Minibinder variants against Regulator of microtubule dynamics protein 1

The starting design is a helical minibinder of 70 residues that lies against a largely helical surface of Regulator of microtubule dynamics protein 1 from Neoptera. All structures and binding effects described here are computed; none is measured.

Target, possibly a single domain of the protein: MQHLIFEAHDIIQRALQCDASHFAVHKWCSVLLDARAACEGVTERINQLVNVKNHMLKAIELNPKDATTLHMLGVWCFSITDMPWYQRQIARTFFATPPTSTYEEALQFFSKAEEVDPQFYSQNLLMLGKTYLRINDIENARHYLYLASTYPTHTDDDIKAKKEASDILKEIKTN

Starting design: NEEEEDERQVEEIGEVYRLMGGSPEAVELWKEAMRKAVKDRPGNEKSPYAIAFKIEAAKARRILEALRAQ

Here is the predicted structure of the unmutated complex.
Amino acid sequence: MQHLIFEAHDIIQRALQCDASHFAVHKWCSVLLDARAACEGVTERINQLVNVKNHMLKAIELNPKDATTLHMLGVWCFSITDMPWYQRQIARTFFATPPTSTYEEALQFFSKAEEVDPQFYSQNLLMLGKTYLRINDIENARHYLYLASTYPTHTDDDIKAKKEASDILKEIKTN
Amino acid sequence: NEEEEDERQVEEIGEVYRLMGGSPEAVELWKEAMRKAVKDRPGNEKSPYAIAFKIEAAKARRILEALRAQ
Repeated sequence: MQHLIFEAHDIIQRALQCDASHFAVHKWCSVLLDARAACEGVTERINQLVNVKNHMLKAIELNPKDATTLHMLGVWCFSITDMPWYQRQIARTFFATPPTSTYEEALQFFSKAEEVDPQFYSQNLLMLGKTYLRINDIENARHYLYLASTYPTHTDDDIKAKKEASDILKEIKTN
Repeated sequence: NEEEEDERQVEEIGEVYRLMGGSPEAVELWKEAMRKAVKDRPGNEKSPYAIAFKIEAAKARRILEALRAQ
């Protein structure tokens, strides 16, 4: 059964052919390509990693102040760095040199998102905190986890960010 | 009336993209794509496109409200 996501991805590709210079076209190409690849399985999602990133990078080139795309680039970098060993083996079947990143690169994107639109998204605050933990900057980790844990709760995403940030803060205190 | 709110959100985001220099043809194709994508979310509310769409819709509404206040 074909998902409406496949149809949406086909249509956004036509928009790309029509106007490759609009940041939103590249942004949503990356979102819909990743969503389509995820429907096909982890193997295809890994196969499309570089294409997804390249669209996000183009979107930021065309609109450097788009906080949500900066956040998605941070998530991309964080997820690549956190990738479990078996998924790295799958990546080797598609790439002579599999994509890599660092937590420091993820931090740069999450920090830029916060800079261009402060506190726009509770999940960006959570990810700042988690990324600072990965690089052993406990002071900054506590700062951003606290901000996520006290964020005004309006959406399900806010509830989840608050819960996770609060749990992580408890773990830091006991260590 | 969830379908009416989805359509309003698509139109609001599209208007912001037009104001940011999007060609009319590309923005209309974007709207068509999003109308399909937002319908493909029953039972999978954690989909990356659904999350991105909700954030963009809230941002667009904020921008349009600020412009009307001027």

The binder's second helix runs along target Glu7, Ala8, Ile11, Ile12 and Ala15, and the loop before it hydrogen-bonds to target Asp19 and His22. The first, second and fourth helices meet around target Trp28. Below, residues belong to the binder unless marked as the target's. Each variant is made from the reference, meaning the best design so far.

1. What does Leu29Pro, in the second helix, do to binding? It is predicted to impair it severely. Leu29 rests against target Ile11, Arg14 and Ala15, whereas the variant cannot be placed reliably on the target. Proline probably both removes that packing and disrupts the helix.

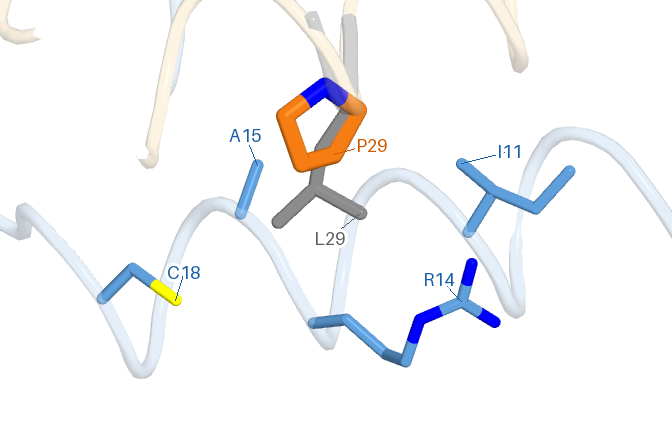
Leu29Pro beside target Ile11, Arg14, Ala15 and Cys18, with the old side chain gray, the new one orange and target residues blue. Only one of the repeated predictions is pictured each time, with dashes for its possible hydrogen bonds; the text goes by what most predictions agree on, which may be fewer bonds.

2. Would Tyr49Phe, in the fourth helix, bind more weakly than the reference, or more strongly? More weakly, by prediction. Without its hydroxyl, the ring moves from target Ile5 and Ala35 to target Trp28, Val31 and Leu32, and Tyr17 loses a backbone hydrogen bond to target His22. Other contacts form at target Leu4, so the cause is unclear.

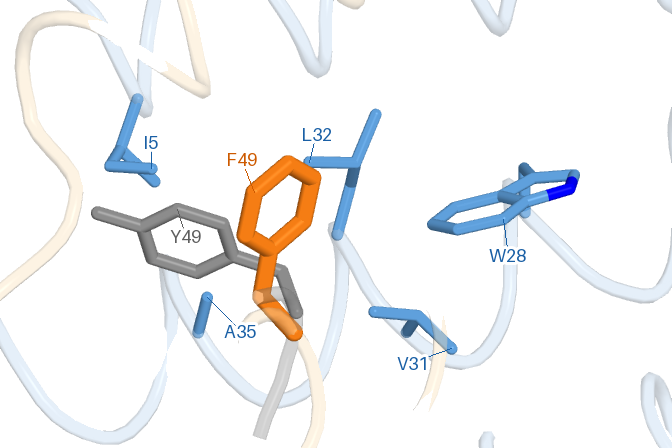
Tyr49Phe with target Ile5, Trp28, Val31, Leu32 and Ala35.

3. At a best estimate, does Leu29Glu strengthen, weaken or preserve binding? It weakens it greatly, as computed. Glutamate forms a salt bridge with target Arg14 but gives up leucine's contact with target Ile11. As with proline, losing nonpolar packing here seems costly, and the new charge pair does not compensate.

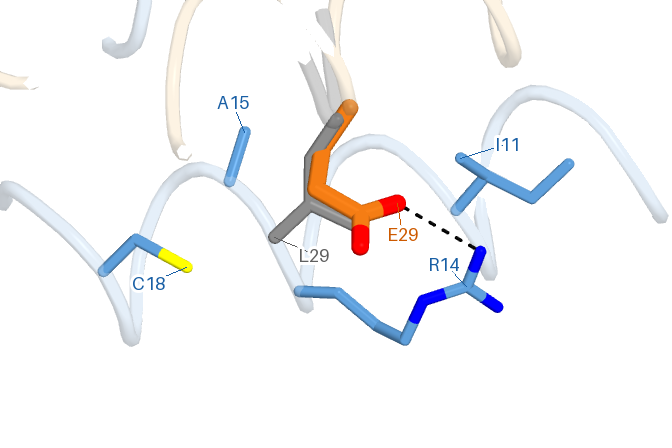
Leu29Glu with target Ile11, Arg14, Ala15 and Cys18.

4. Which binds more strongly, the second-helix variant Glu25Asp or the reference? The reference, by a wide predicted margin. Glu25 lies against target Cys18, which the shorter aspartate hardly reaches, and a hydrogen bond from Ser23 to target Asp19 disappears. Reduced reach and aspartate's lower helix propensity may both contribute.

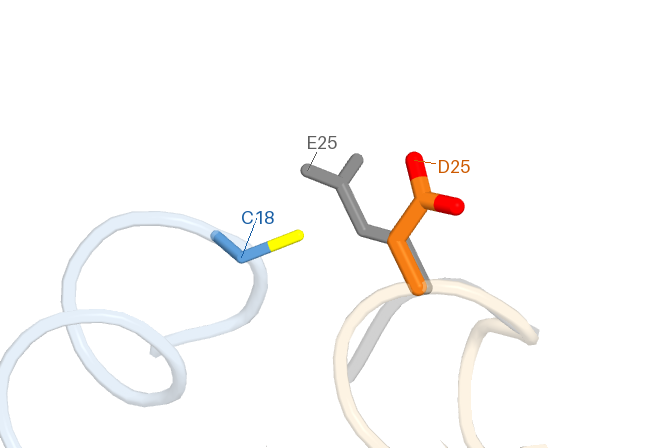
Glu25Asp with target Cys18.

5. Does Asp40Leu, in the loop after the second helix, damage the interface? Yes, binding is expected to suffer. Leucine keeps the contacts with target Leu4 and Ile5 and adds target Met1, while Ser23 loses a hydrogen bond to target Asp19. The local contacts do not explain the decline, though aspartate may suit the loop's shape better.

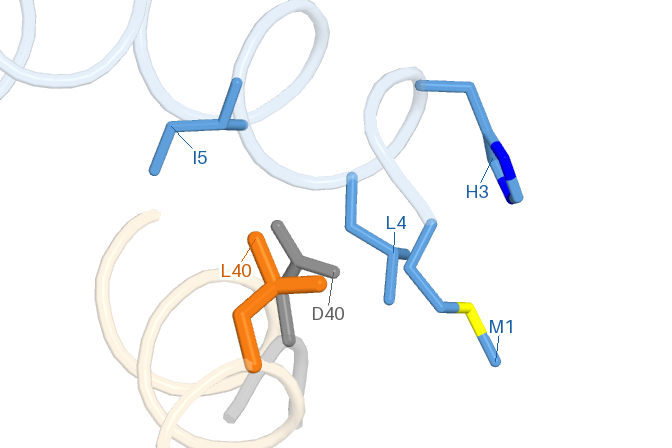
Asp40Leu with target Met1, His3, Leu4 and Ile5.

6. How does Gly22Leu, in the loop after the first helix, affect binding? It enhances predicted binding, and the variant becomes the reference. Glycine offers only a backbone hydrogen bond to target His22. Leucine keeps that bond and lays its side chain against target Asp19 and His22, which plausibly outweighs the contacts lost nearby.

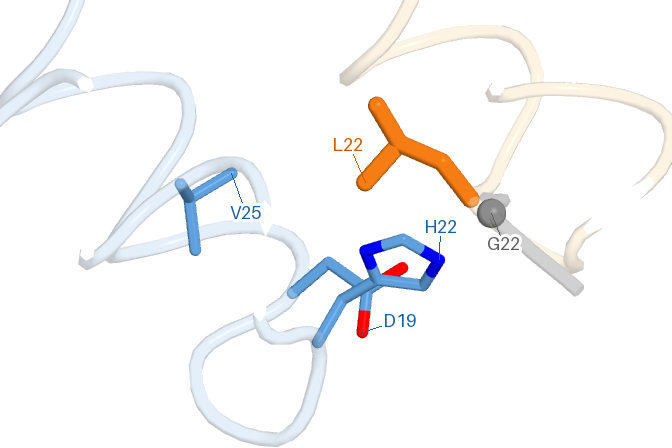
Gly22Leu with target Asp19, His22 and Val25.

7. Would Lys36Gln, in the second helix, make binding weaker or stronger? Probably neither; the predictions are roughly equal, and the reference stays. Lysine touches target Ile11 and forms a salt bridge with target Glu7, while glutamine sits against target Glu7 and Ala8. The charge pair therefore seems dispensable.

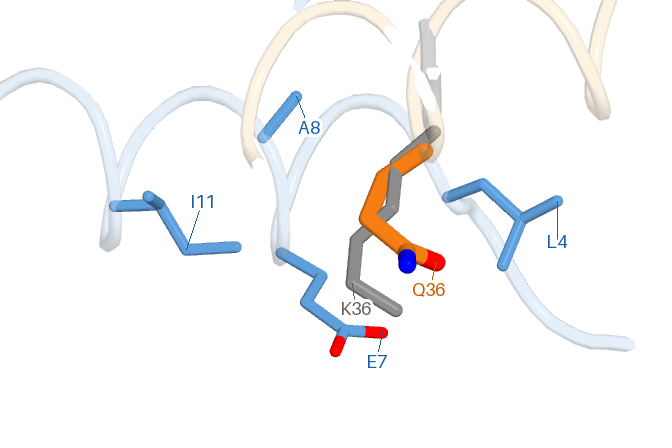
Lys36Gln with target Leu4, Glu7, Ala8 and Ile11.

8. Is Ile51Tyr, in the fourth helix, likely to strengthen, weaken or preserve binding? It strengthens modelled binding and is carried forward. Isoleucine reaches only target Tyr121, whereas tyrosine also meets target Thr68, His71 and Met72. The larger aromatic side chain probably helps by covering more of this patch.

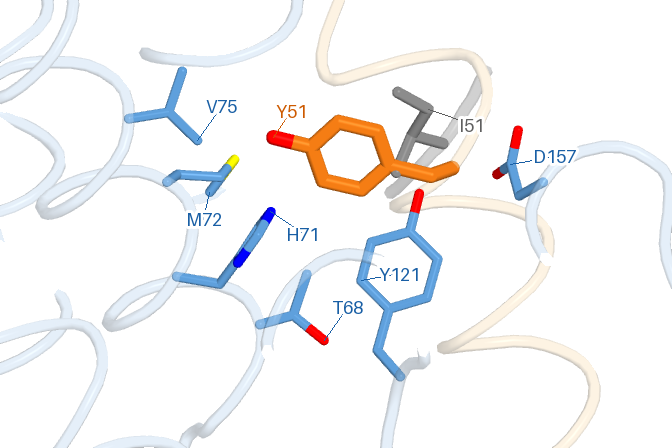
Ile51Tyr with target Thr68, His71, Met72 and Tyr121.

9. How does Ala33Asn, in the second helix, rank against the reference? The reference is predicted to bind far more strongly. Both side chains face target Ala8, Ile11 and Ile12, but asparagine brings a larger, polar group into this nonpolar spot. Trp30 loses target Ile12 and Met34 loses target Leu32, suggesting that the helix no longer seats as closely.

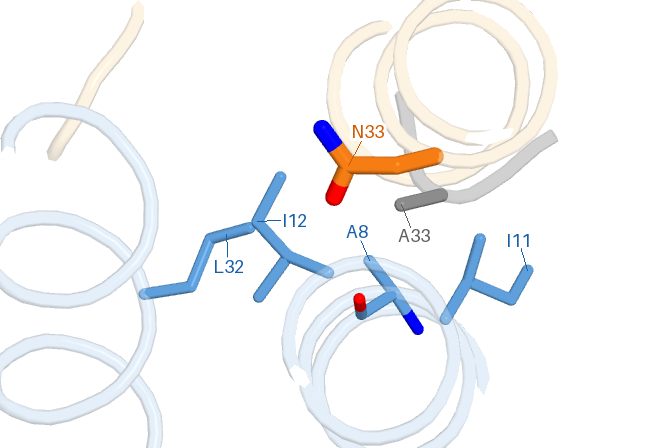
Ala33Asn with target Ala8, Ile11, Ile12 and Leu32.

10. Does Ala33Ile harm the interface? Yes, computed binding suffers badly. Isoleucine keeps alanine's partners and adds target Leu32, yet Trp30 and Met34 lose the same contacts as with asparagine. Since polar and nonpolar replacements both fare poorly, size is the likely problem.

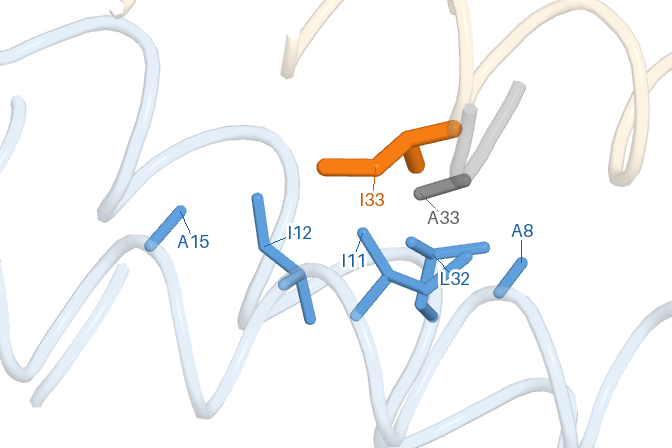
Ala33Ile with target Ala8, Ile11, Ile12, Ala15 and Leu32.

11. What effect does Asn44Phe, in the third helix, have on binding? It is predicted to enhance it, and this variant takes over as the reference. Asparagine makes no lasting contact with the target, while phenylalanine settles against target Ile5, Val31 and Leu32. Burying this hydrophobic patch probably drives the gain, perhaps helped by a new hydrogen bond from Ser47 to target Asp34.

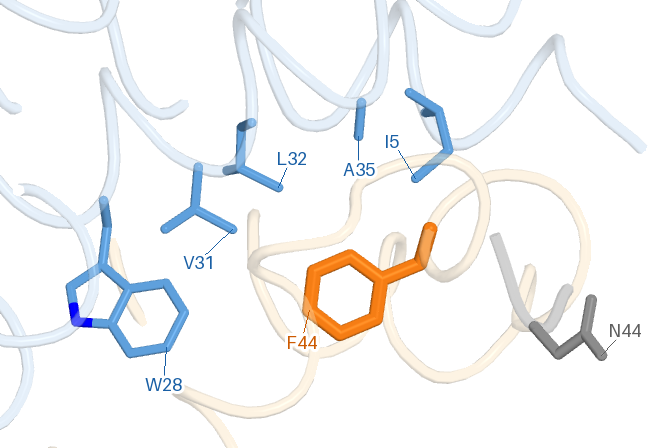
Asn44Phe, with the old binder laid onto the new pose, near target Ile5, Trp28, Val31, Leu32 and Ala35.

12. Would Leu22Met bind less tightly than the reference, or more? About equally, as modelled, so leucine stays. Methionine still touches target His22 but trades the backbone hydrogen bond, and the contact with target Asp19, for target Ala24 and Val25. Either nonpolar side chain appears to find useful surface here.

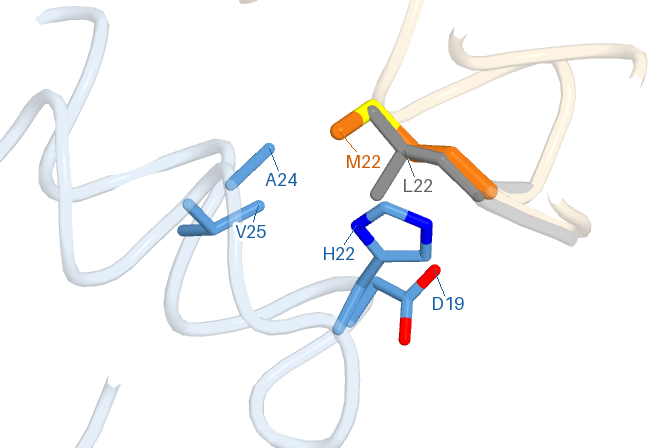
Leu22Met with target Asp19, His22, Ala24 and Val25.

13. Does Pro48Gly, in the loop before the fourth helix, strengthen, weaken or preserve binding? It preserves it, by this prediction, and is not carried forward. Proline's contact with target Arg45 gives way to a backbone hydrogen bond with target Asp34, which may be an even exchange.

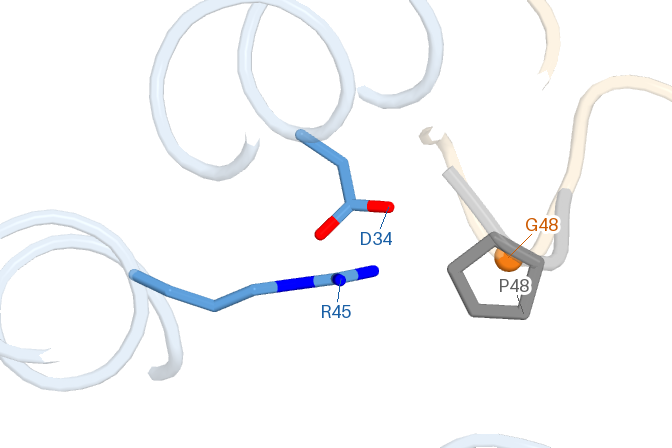
Pro48Gly with target Asp34 and Arg45.

14. Which holds the target more strongly, the loop variant Ser23Arg or the reference? Neither; their predicted binding looks equivalent, and serine is kept. Both residues hydrogen-bond through the backbone to target Asp19. Arginine also leans on that residue and bonds to the backbone of target Cys18, with no evident benefit.

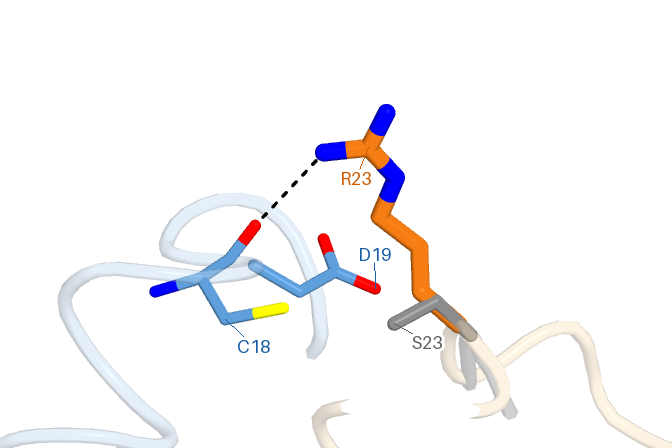
Ser23Arg with target Cys18 and Asp19.

15. Does Trp30Ile, in the second helix, damage the interface? No, binding is expected to hold, and the reference is unchanged. Isoleucine retains tryptophan's contacts with target Ile12 and Trp28 and adds target Ala24 and Val25, although Phe44 loses target Ile5. A smaller hydrophobic side chain seems sufficient.

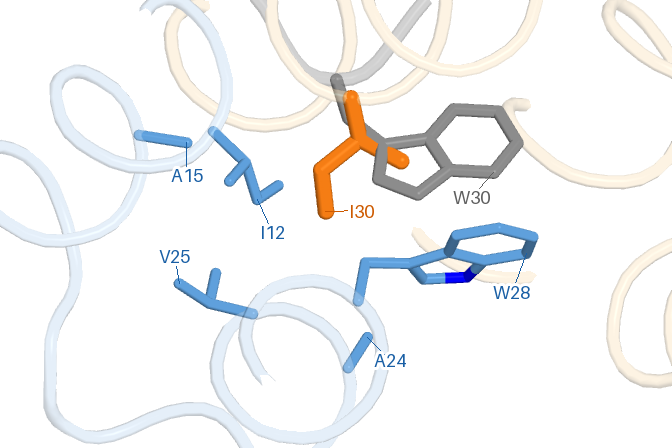
Trp30Ile with target Ile12, Ala24, Val25 and Trp28.

The best design overall is variant 11, which combines the mutations Gly22Leu, Ile51Tyr and Asn44Phe. It is predicted to bind far better than the start, and its interface is modelled with confidence.

Final design: NEEEEDERQVEEIGEVYRLMGLSPEAVELWKEAMRKAVKDRPGFEKSPYAYAFKIEAAKARRILEALRAQ

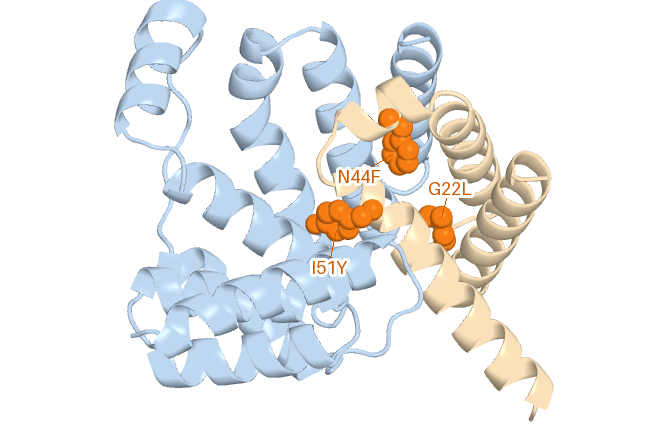
The final complex, with the target pale blue, the binder pale orange and side chains that differ from the start as orange spheres.

Against this target, the predictions favor a closely seated second helix, with small Ala33 facing target Ala8, Ile11 and Ile12, nonpolar Leu29 over target Ile11, and glutamate rather than aspartate at position 25. Around that core they favor substantial side chains: leucine or methionine at 22 beside target His22, phenylalanine at 44 on target Val31 and Leu32, and tyrosine at 51 against target His71, Met72 and Tyr121. Positions 23, 30, 36 and 48 tolerate the replacements tried. The predictions argue against added bulk at 33, proline or glutamate at 29, leucine in place of Asp40 and removal of the Tyr49 hydroxyl, even where such a change creates a new contact.